The target is a Dabb family protein from Paenibacillus, shown here as a sequence that may be one domain of it. The site is largely helical. It runs across target residues T32, S33 and the loop residue P35 to H76, P77, L78 and the helix beyond them.

Target sequence: MYEHIVLLKFKEHNGTVLNHEDALKTVNSFKTSIPGIVALSAGINVSEETENTHGYSLALRVTFEDQQACRDYVQHPLHQQLLQNIGPWVEGVVVADYSFN

The starting design, an 86-residue minibinder, faces this site mainly with its strands: MLFEVVEKEITEEEFRRLIRHFKREMPEAFAEGETESSRFIAYEWEDKGNTLVVSYNKRKKRAFVQAQKDYMDYVKRVARGVLRML

This is the structural model for those sequences.
Amino acid sequence: MYEHIVLLKFKEHNGTVLNHEDALKTVNSFKTSIPGIVALSAGINVSEETENTHGYSLALRVTFEDQQACRDYVQHPLHQQLLQNIGPWVEGVVVADYSFN
Amino acid sequence: MLFEVVEKEITEEEFRRLIRHFKREMPEAFAEGETESSRFIAYEWEDKGNTLVVSYNKRKKRAFVQAQKDYMDYVKRVARGVLRML
Repeated sequence: MYEHIVLLKFKEHNGTVLNHEDALKTVNSFKTSIPGIVALSAGINVSEETENTHGYSLALRVTFEDQQACRDYVQHPLHQQLLQNIGPWVEGVVVADYSFN
Repeated sequence: MLFEVVEKEITEEEFRRLIRHFKREMPEAFAEGETESSRFIAYEWEDKGNTLVVSYNKRKKRAFVQAQKDYMDYVKRVARGVLRML
């Protein structure tokens, strides 16, 4: 299996704050719409370790069948549409991928 | 931006019929957006600032129609004749 972990940090703007619920609804739909996903979870960062969050407010974890399924996900128009939609609000991205059984 | 997703379990042949129907009904909106792999088929349209993605998950045998909420009412009307027959 192939694990894909993403943390997002968003720009802070009065009157232009991204509605995280819309982004989360879209991401959650990927489990059924994009093939090769074994498990997916996404949520707002609620860590009490505030000194260690570094402003990253949204977390995504996707478990793929294999690395090729992750490559297919990256190229999928639904994923690309999400990136285009949220991109203006994103200030930082941290990605970690690893293989496991 | 608010997106809406409509999904239905259909065959790949029924999905191809749905795509042909969208191409007929929205000929100027169909853009270079076809992406295909062993696992999925996907089409992307742009129509006057609206984006439509119609995709097929080959593993789950399900079609997905995603568009902006304000555009989705139009998209649903276009799709209704085909999806109801399925």

Every structure and binding effect here is predicted by computer, not measured in a laboratory. Each variant changes the template, meaning the best binder so far, and is compared with it.

## W45F and S55L

Q: Is the variant with W45F and S55L predicted to bind the target more tightly than the template?

A: No; predicted binding is far weaker. Binder W45 has no lasting target contact, and S55 only grazes target H76 and L78. The variant cannot be placed reliably on the target. Leucine may crowd the interface, or losing tryptophan may unsettle the fold; the pair leaves the cause open.

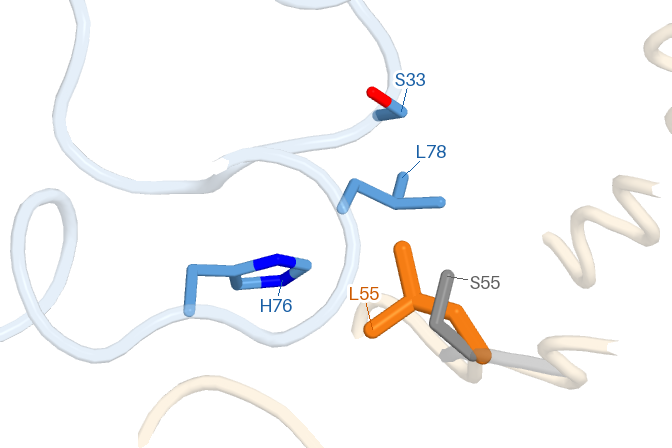
S55L beside target S33, H76 and L78, with the old side chain gray, the new one orange and target residues blue. Only one of the repeated predictions is pictured each time, with dashes for its possible hydrogen bonds; the text counts only contacts that most of the models share.

## N57L

Q: What is the predicted verdict on N57L: tighter, looser or the same binding?

A: Much looser. Binder N57, on strand 5, hydrogen-bonds to the backbone of target T32 and rests against P35. Leucine is similar in size but cannot make that bond, which may explain why no dependable binding arrangement emerges.

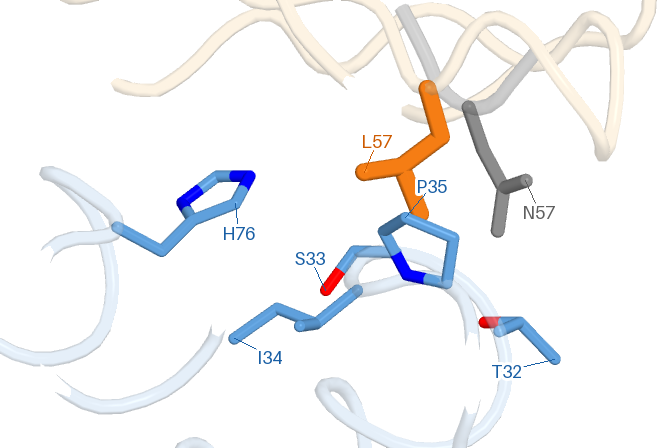
N57L, laid onto the earlier design's pose, near target T32, S33 and P35.

## Q66H

Q: True or false: Q66H is expected to cost the binder some of its binding.

A: False; it gains predicted binding. On strand 6, glutamine lies against target L78 and hydrogen-bonds to Q81. Histidine keeps the L78 contact, and binder E44 now bonds to Q81 instead, while F3 leaves target N85. A flat, less flexible ring may sit better against the leucine. Q66H enters the template.

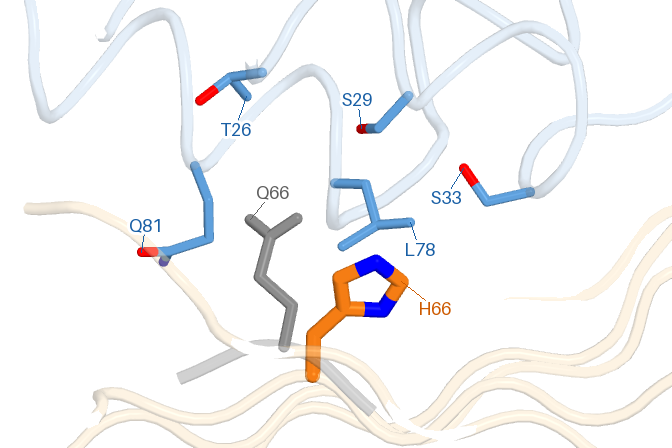
Q66H among target S29, L78 and Q81.

## E44Q

Q: Is E44Q a predicted upgrade over the template for binding?

A: No, it's a sideways move. Both side chains touch and hydrogen-bond to target Q81, so the negative charge seems unnecessary at this strand 3 position. The template keeps E44.

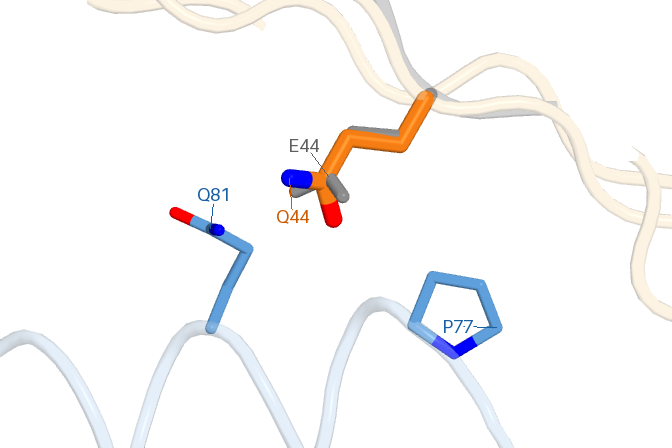
E44Q near target P77 and Q81.

## N50I

Q: Does the N50I variant bind more tightly than the template in the model?

A: Yes, it is predicted to bind more tightly. Binder N50, on strand 4, has no persistent target contact. Isoleucine nestles against target Q80, Q81 and Q84, and its backbone hydrogen-bonds to the latter two. Glutamines have polar tips, but their carbon stems offer a surface that plausibly suits a nonpolar partner.

The binder also shifts, bringing its F3 onto target N85, S37 onto P35 and F40 onto P77. N50I is carried forward.

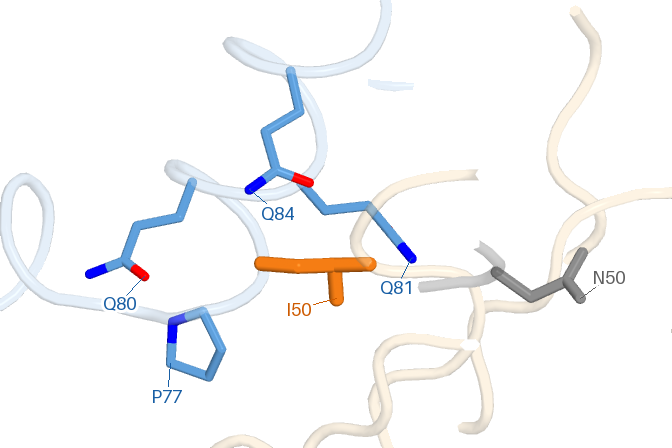
N50I near target Q80, Q81 and Q84, with the old binder laid onto the new pose.

## N57P and F64T

Q: Do N57P and F64T together give tighter, looser or the same computed binding?

A: Far looser. In the template, binder N57 bonds to the backbone of target T32, and F64 covers T32 and S33. The variant finds no convincing fit. Proline cannot donate that bond and tends to disrupt strands, while threonine offers less surface, so either change could contribute.

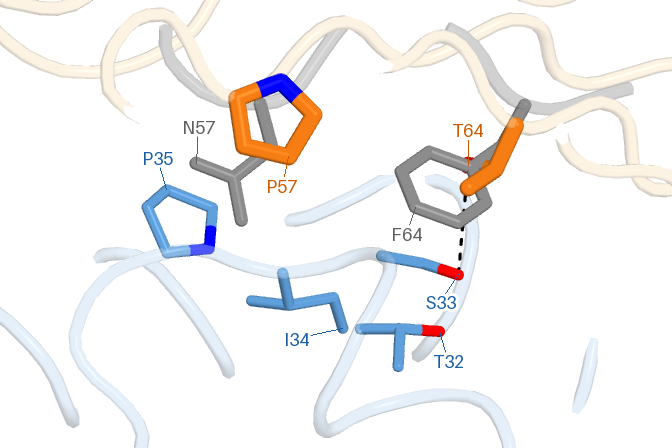
N57P and F64T beside target T32, S33 and P35.

## K48R and T51P

Q: True or false: K48R with T51P would cost the binder some predicted binding.

A: False; the model has it gaining binding. Binder position 48 makes no sustained target contact with either residue, and loop position 51 only brushes target Q81 before and after. The backbone of binder H66 gains a hydrogen bond to Q81, while that of I50 loses its bond to Q84. Proline might stiffen the loop next to I50, but neither change can be credited separately. Both join the template.

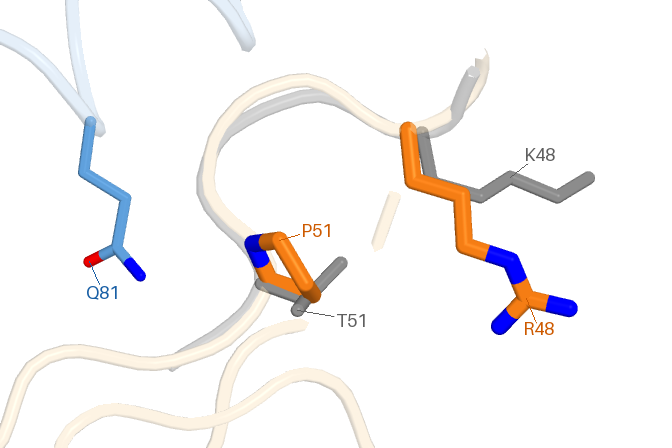
T51P and K48R, with target Q81.

## S38E and I50V

Q: Is S38E with I50V an upgrade for predicted binding?

A: No, it's a large downgrade. Binder S38 touches target P35, and I50 lies against Q80, Q81 and Q84; neither replacement holds a contact. The binder shifts and recovers several contacts it had before N50I. Valine may be too short to reach the glutamines, though this variant cannot separate that from the effect of S38E.

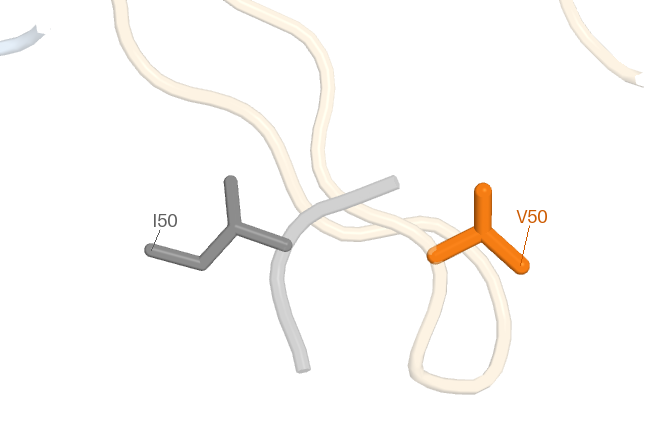
I50V, with the old binder laid onto the new pose and no target residue close enough to draw.

## M85N

Q: Is the M85N variant expected to bind more tightly than the template?

A: No, predicted binding is essentially unchanged. This position on binder helix 2 does not engage the target with either residue. Some contacts rearrange elsewhere without net benefit, and M85 stays.

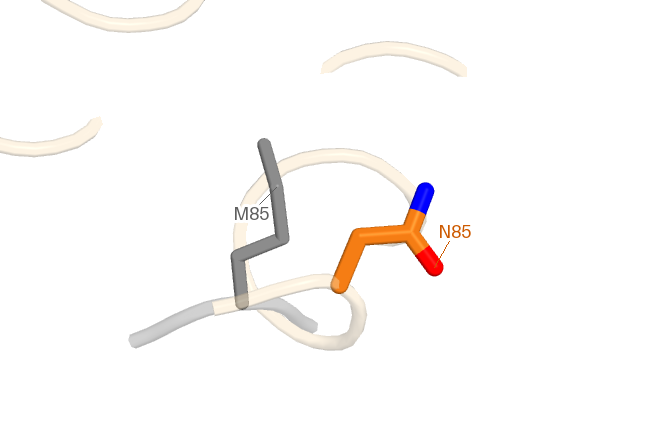
M85N, with the old binder laid onto the new pose and no target residue within drawing range.

## E36A

Q: What is the computed verdict on E36A: tighter, looser or the same binding?

A: About the same. Neither glutamate nor alanine in this binder loop holds on to the target, so the charge appears to matter little. The template is unchanged.

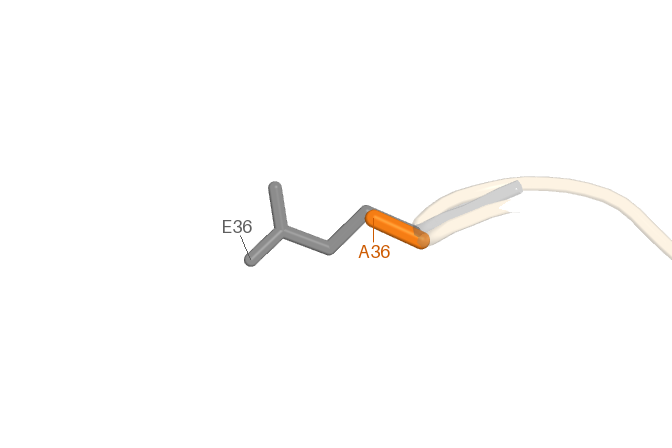
E36A, with no target residue near enough to draw.

## S38E and F40W

Q: True or false: S38E with F40W is predicted to cost the binder some binding.

A: False; predicted binding is retained, though not improved. On strand 3, E38 keeps serine's contact with target P35 and adds a hydrogen bond to H76. W40 keeps phenylalanine's contact with target P77 but loses H76.

Glutamate is therefore tolerable at 38, at least alongside W40. That points toward I50V as the trouble in the earlier pair, without proving it. Neither change is kept.

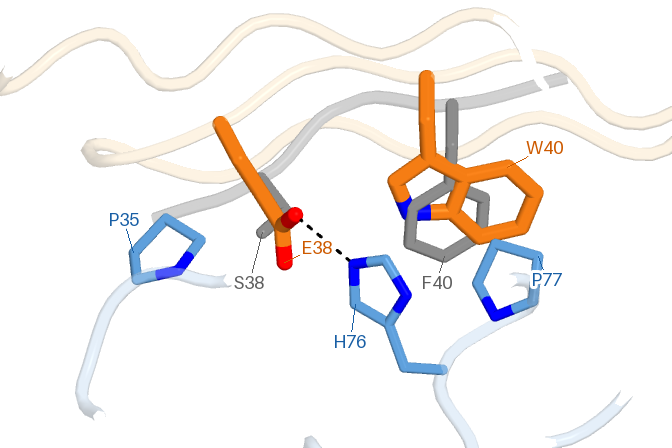
S38E and F40W beside target P35, H76 and P77.

## S38K

Q: Does the model make S38K an upgrade over the template for binding?

A: No, it's a steep downgrade. Lysine loses serine's contact with target P35. Binder S37 also leaves P35, F40 leaves P77, and F3 leaves N85. Since glutamate can be accommodated here, length alone is an unlikely explanation; the positive charge may be unwelcome near target H76.

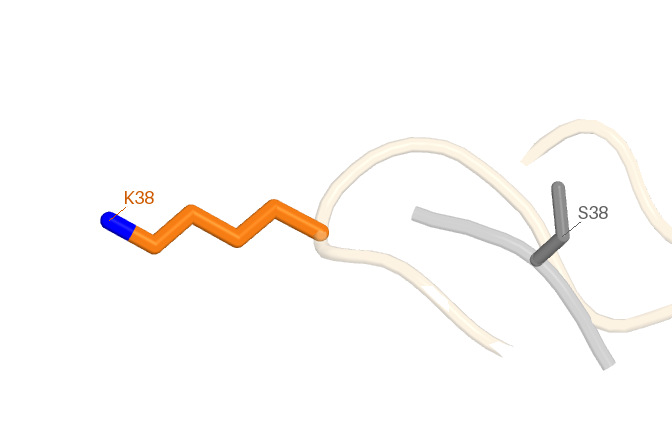
S38K, with the old binder laid onto the new pose and no target residue close enough to show.

## F64T

Q: Is F64T on its own predicted to bind more tightly than the template?

A: No; predicted binding is weaker. Phenylalanine spans target T32 and S33, whereas threonine reaches only S33. Binder K60 also leaves T32, bonding to the backbone of target K31 instead. The broad ring probably covers this patch better. The loss is milder than with N57P included, suggesting that proline adds damage of its own.

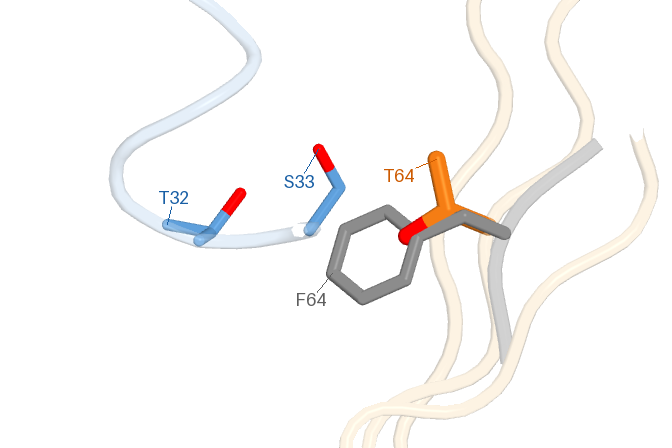
F64T against target T32 and S33.

## I50E

Q: Is modelled binding tighter, looser or the same with I50E?

A: Much looser. Isoleucine's packing against target Q80, Q81 and Q84 dwindles to a faint touch on Q81, and its backbone hydrogen bond goes too. Binder V53 also loses Q81. Although glutamate could bond to glutamines in principle, this spot seems to favor nonpolar bulk.

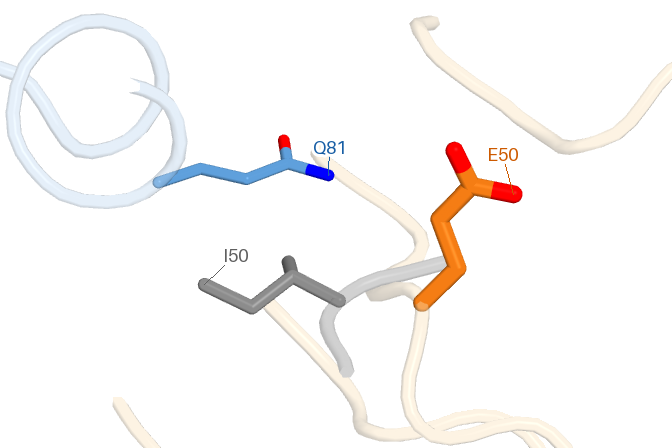
I50E near target Q81, with the old binder laid onto the new pose.

## N57D

Q: True or false: N57D is expected to cost the binder some of its binding.

A: True, much of the predicted binding is lost. Aspartate still touches target P35 but drops the bond to the T32 backbone, and binder H66 loses its bonds to target S29 and Q81. Aspartate has asparagine's shape without its amide donor. Together with the leucine and proline results, this suggests that donating a hydrogen bond is what matters here.

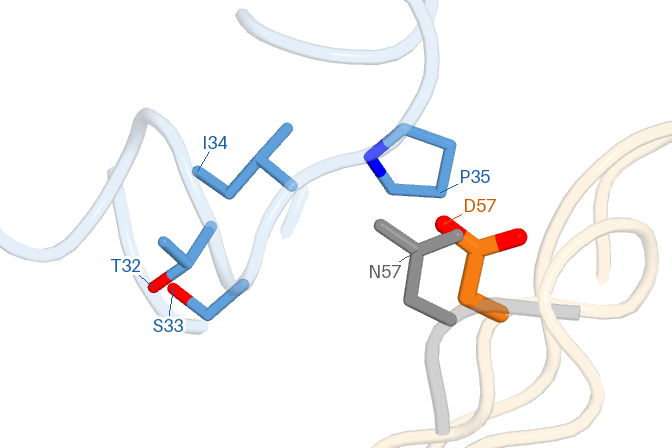
N57D beside target T32, S33 and P35.

## V53K

Q: Is V53K a predicted upgrade for binding?

A: No, it's a major downgrade. Binder V53, on strand 5, sits against target P77, L78 and Q81. With lysine, the model settles on no trustworthy complex. A long, charged side chain is probably hard to bury against this largely nonpolar patch.

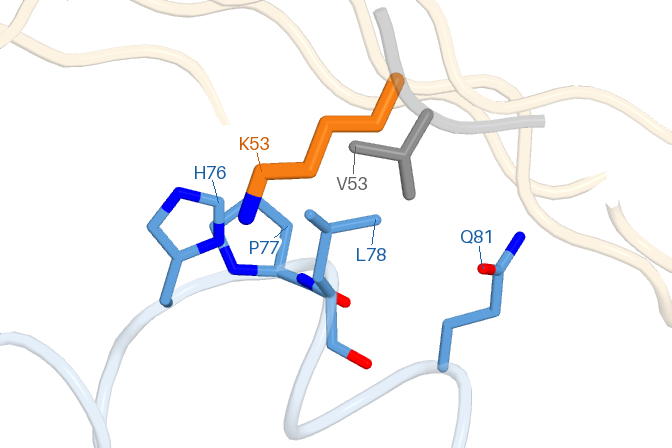
V53K, laid onto the earlier design's pose, near target P77, L78 and Q81.

## A31E

Q: Does the A31E variant bind more tightly than the template in the prediction?

A: No, computed binding is essentially unchanged. On binder strand 2, neither alanine nor glutamate forms a lasting target contact, so the added charge apparently finds no partner. A31 stays.

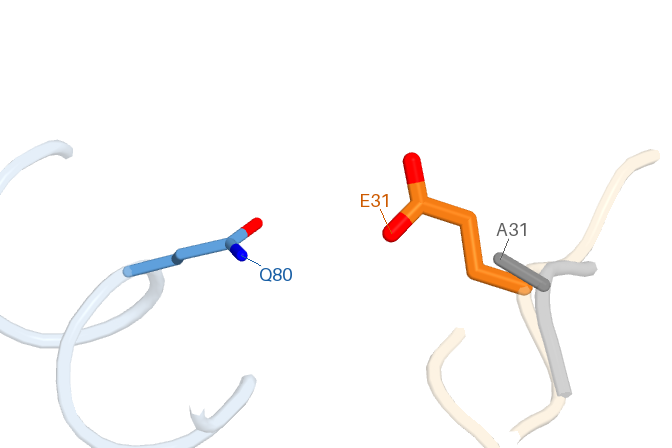
A31E, with target Q80.

## R39Y and S55D

Q: What is the predicted verdict on R39Y with S55D: tighter, looser or the same binding?

A: Far looser. By now binder R39 has no stable target contact, and tyrosine makes none either. D55 presses on target H76, which serine only grazes, but binder H66 loses its bonds to target S29 and Q81, and K60 leaves T32. Crowding or burying a charge at 55 could be responsible, though R39Y cannot be excluded.

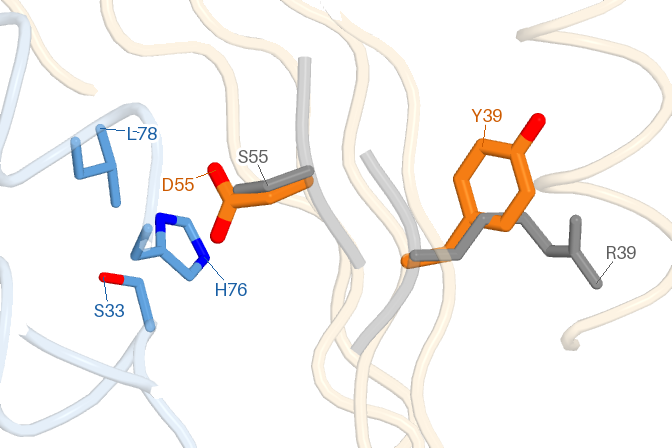
S55D and R39Y, with target S33, H76 and L78.

## What this target wants

The best design carries Q66H, N50I, K48R and T51P. It is predicted to bind far better than the starting design, and its interface is modelled with confidence.

Final sequence: MLFEVVEKEITEEEFRRLIRHFKREMPEAFAEGETESSRFIAYEWEDRGIPLVVSYNKRKKRAFVHAQKDYMDYVKRVARGVLRML

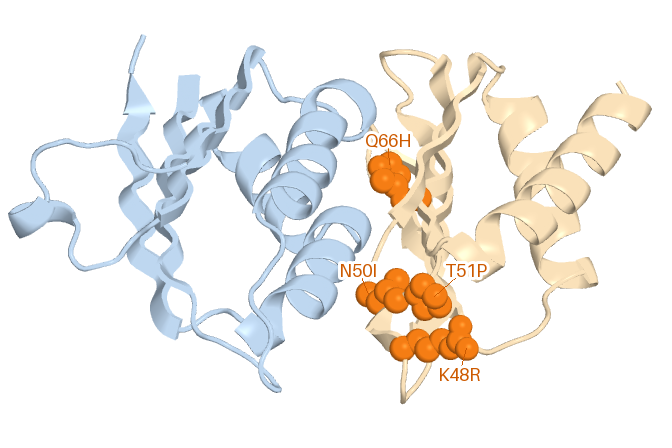
The final complex, with the target pale blue, the binder pale orange and the side chains that differ from the start as orange spheres.

Around target T32, S33 and P35, the predictions favor a hydrogen-bond donor, asparagine, at binder position 57 and a broad aromatic ring at 64. Binder S37, S38 and K60 add contacts here, and R59 forms a salt bridge with target E65.

From target P77 to Q84, they favor nonpolar packing: isoleucine at binder position 50 against the glutamines, valine at 53 against P77 and L78, and an aromatic residue at 40 on P77. Histidine at 66 lies on target L78 and bonds to S29, while binder F3 covers target Q81 and N85. R48 and P51 are supported only as a pair.

The predictions argue against glutamate at binder position 50, lysine at 38 or 53, threonine at 64, and giving up the donor at 57. Shortening I50 or enlarging S55 also looks risky, though both are tested only alongside other changes. The changes tried at 31, 36, 44 and 85 make little predicted difference.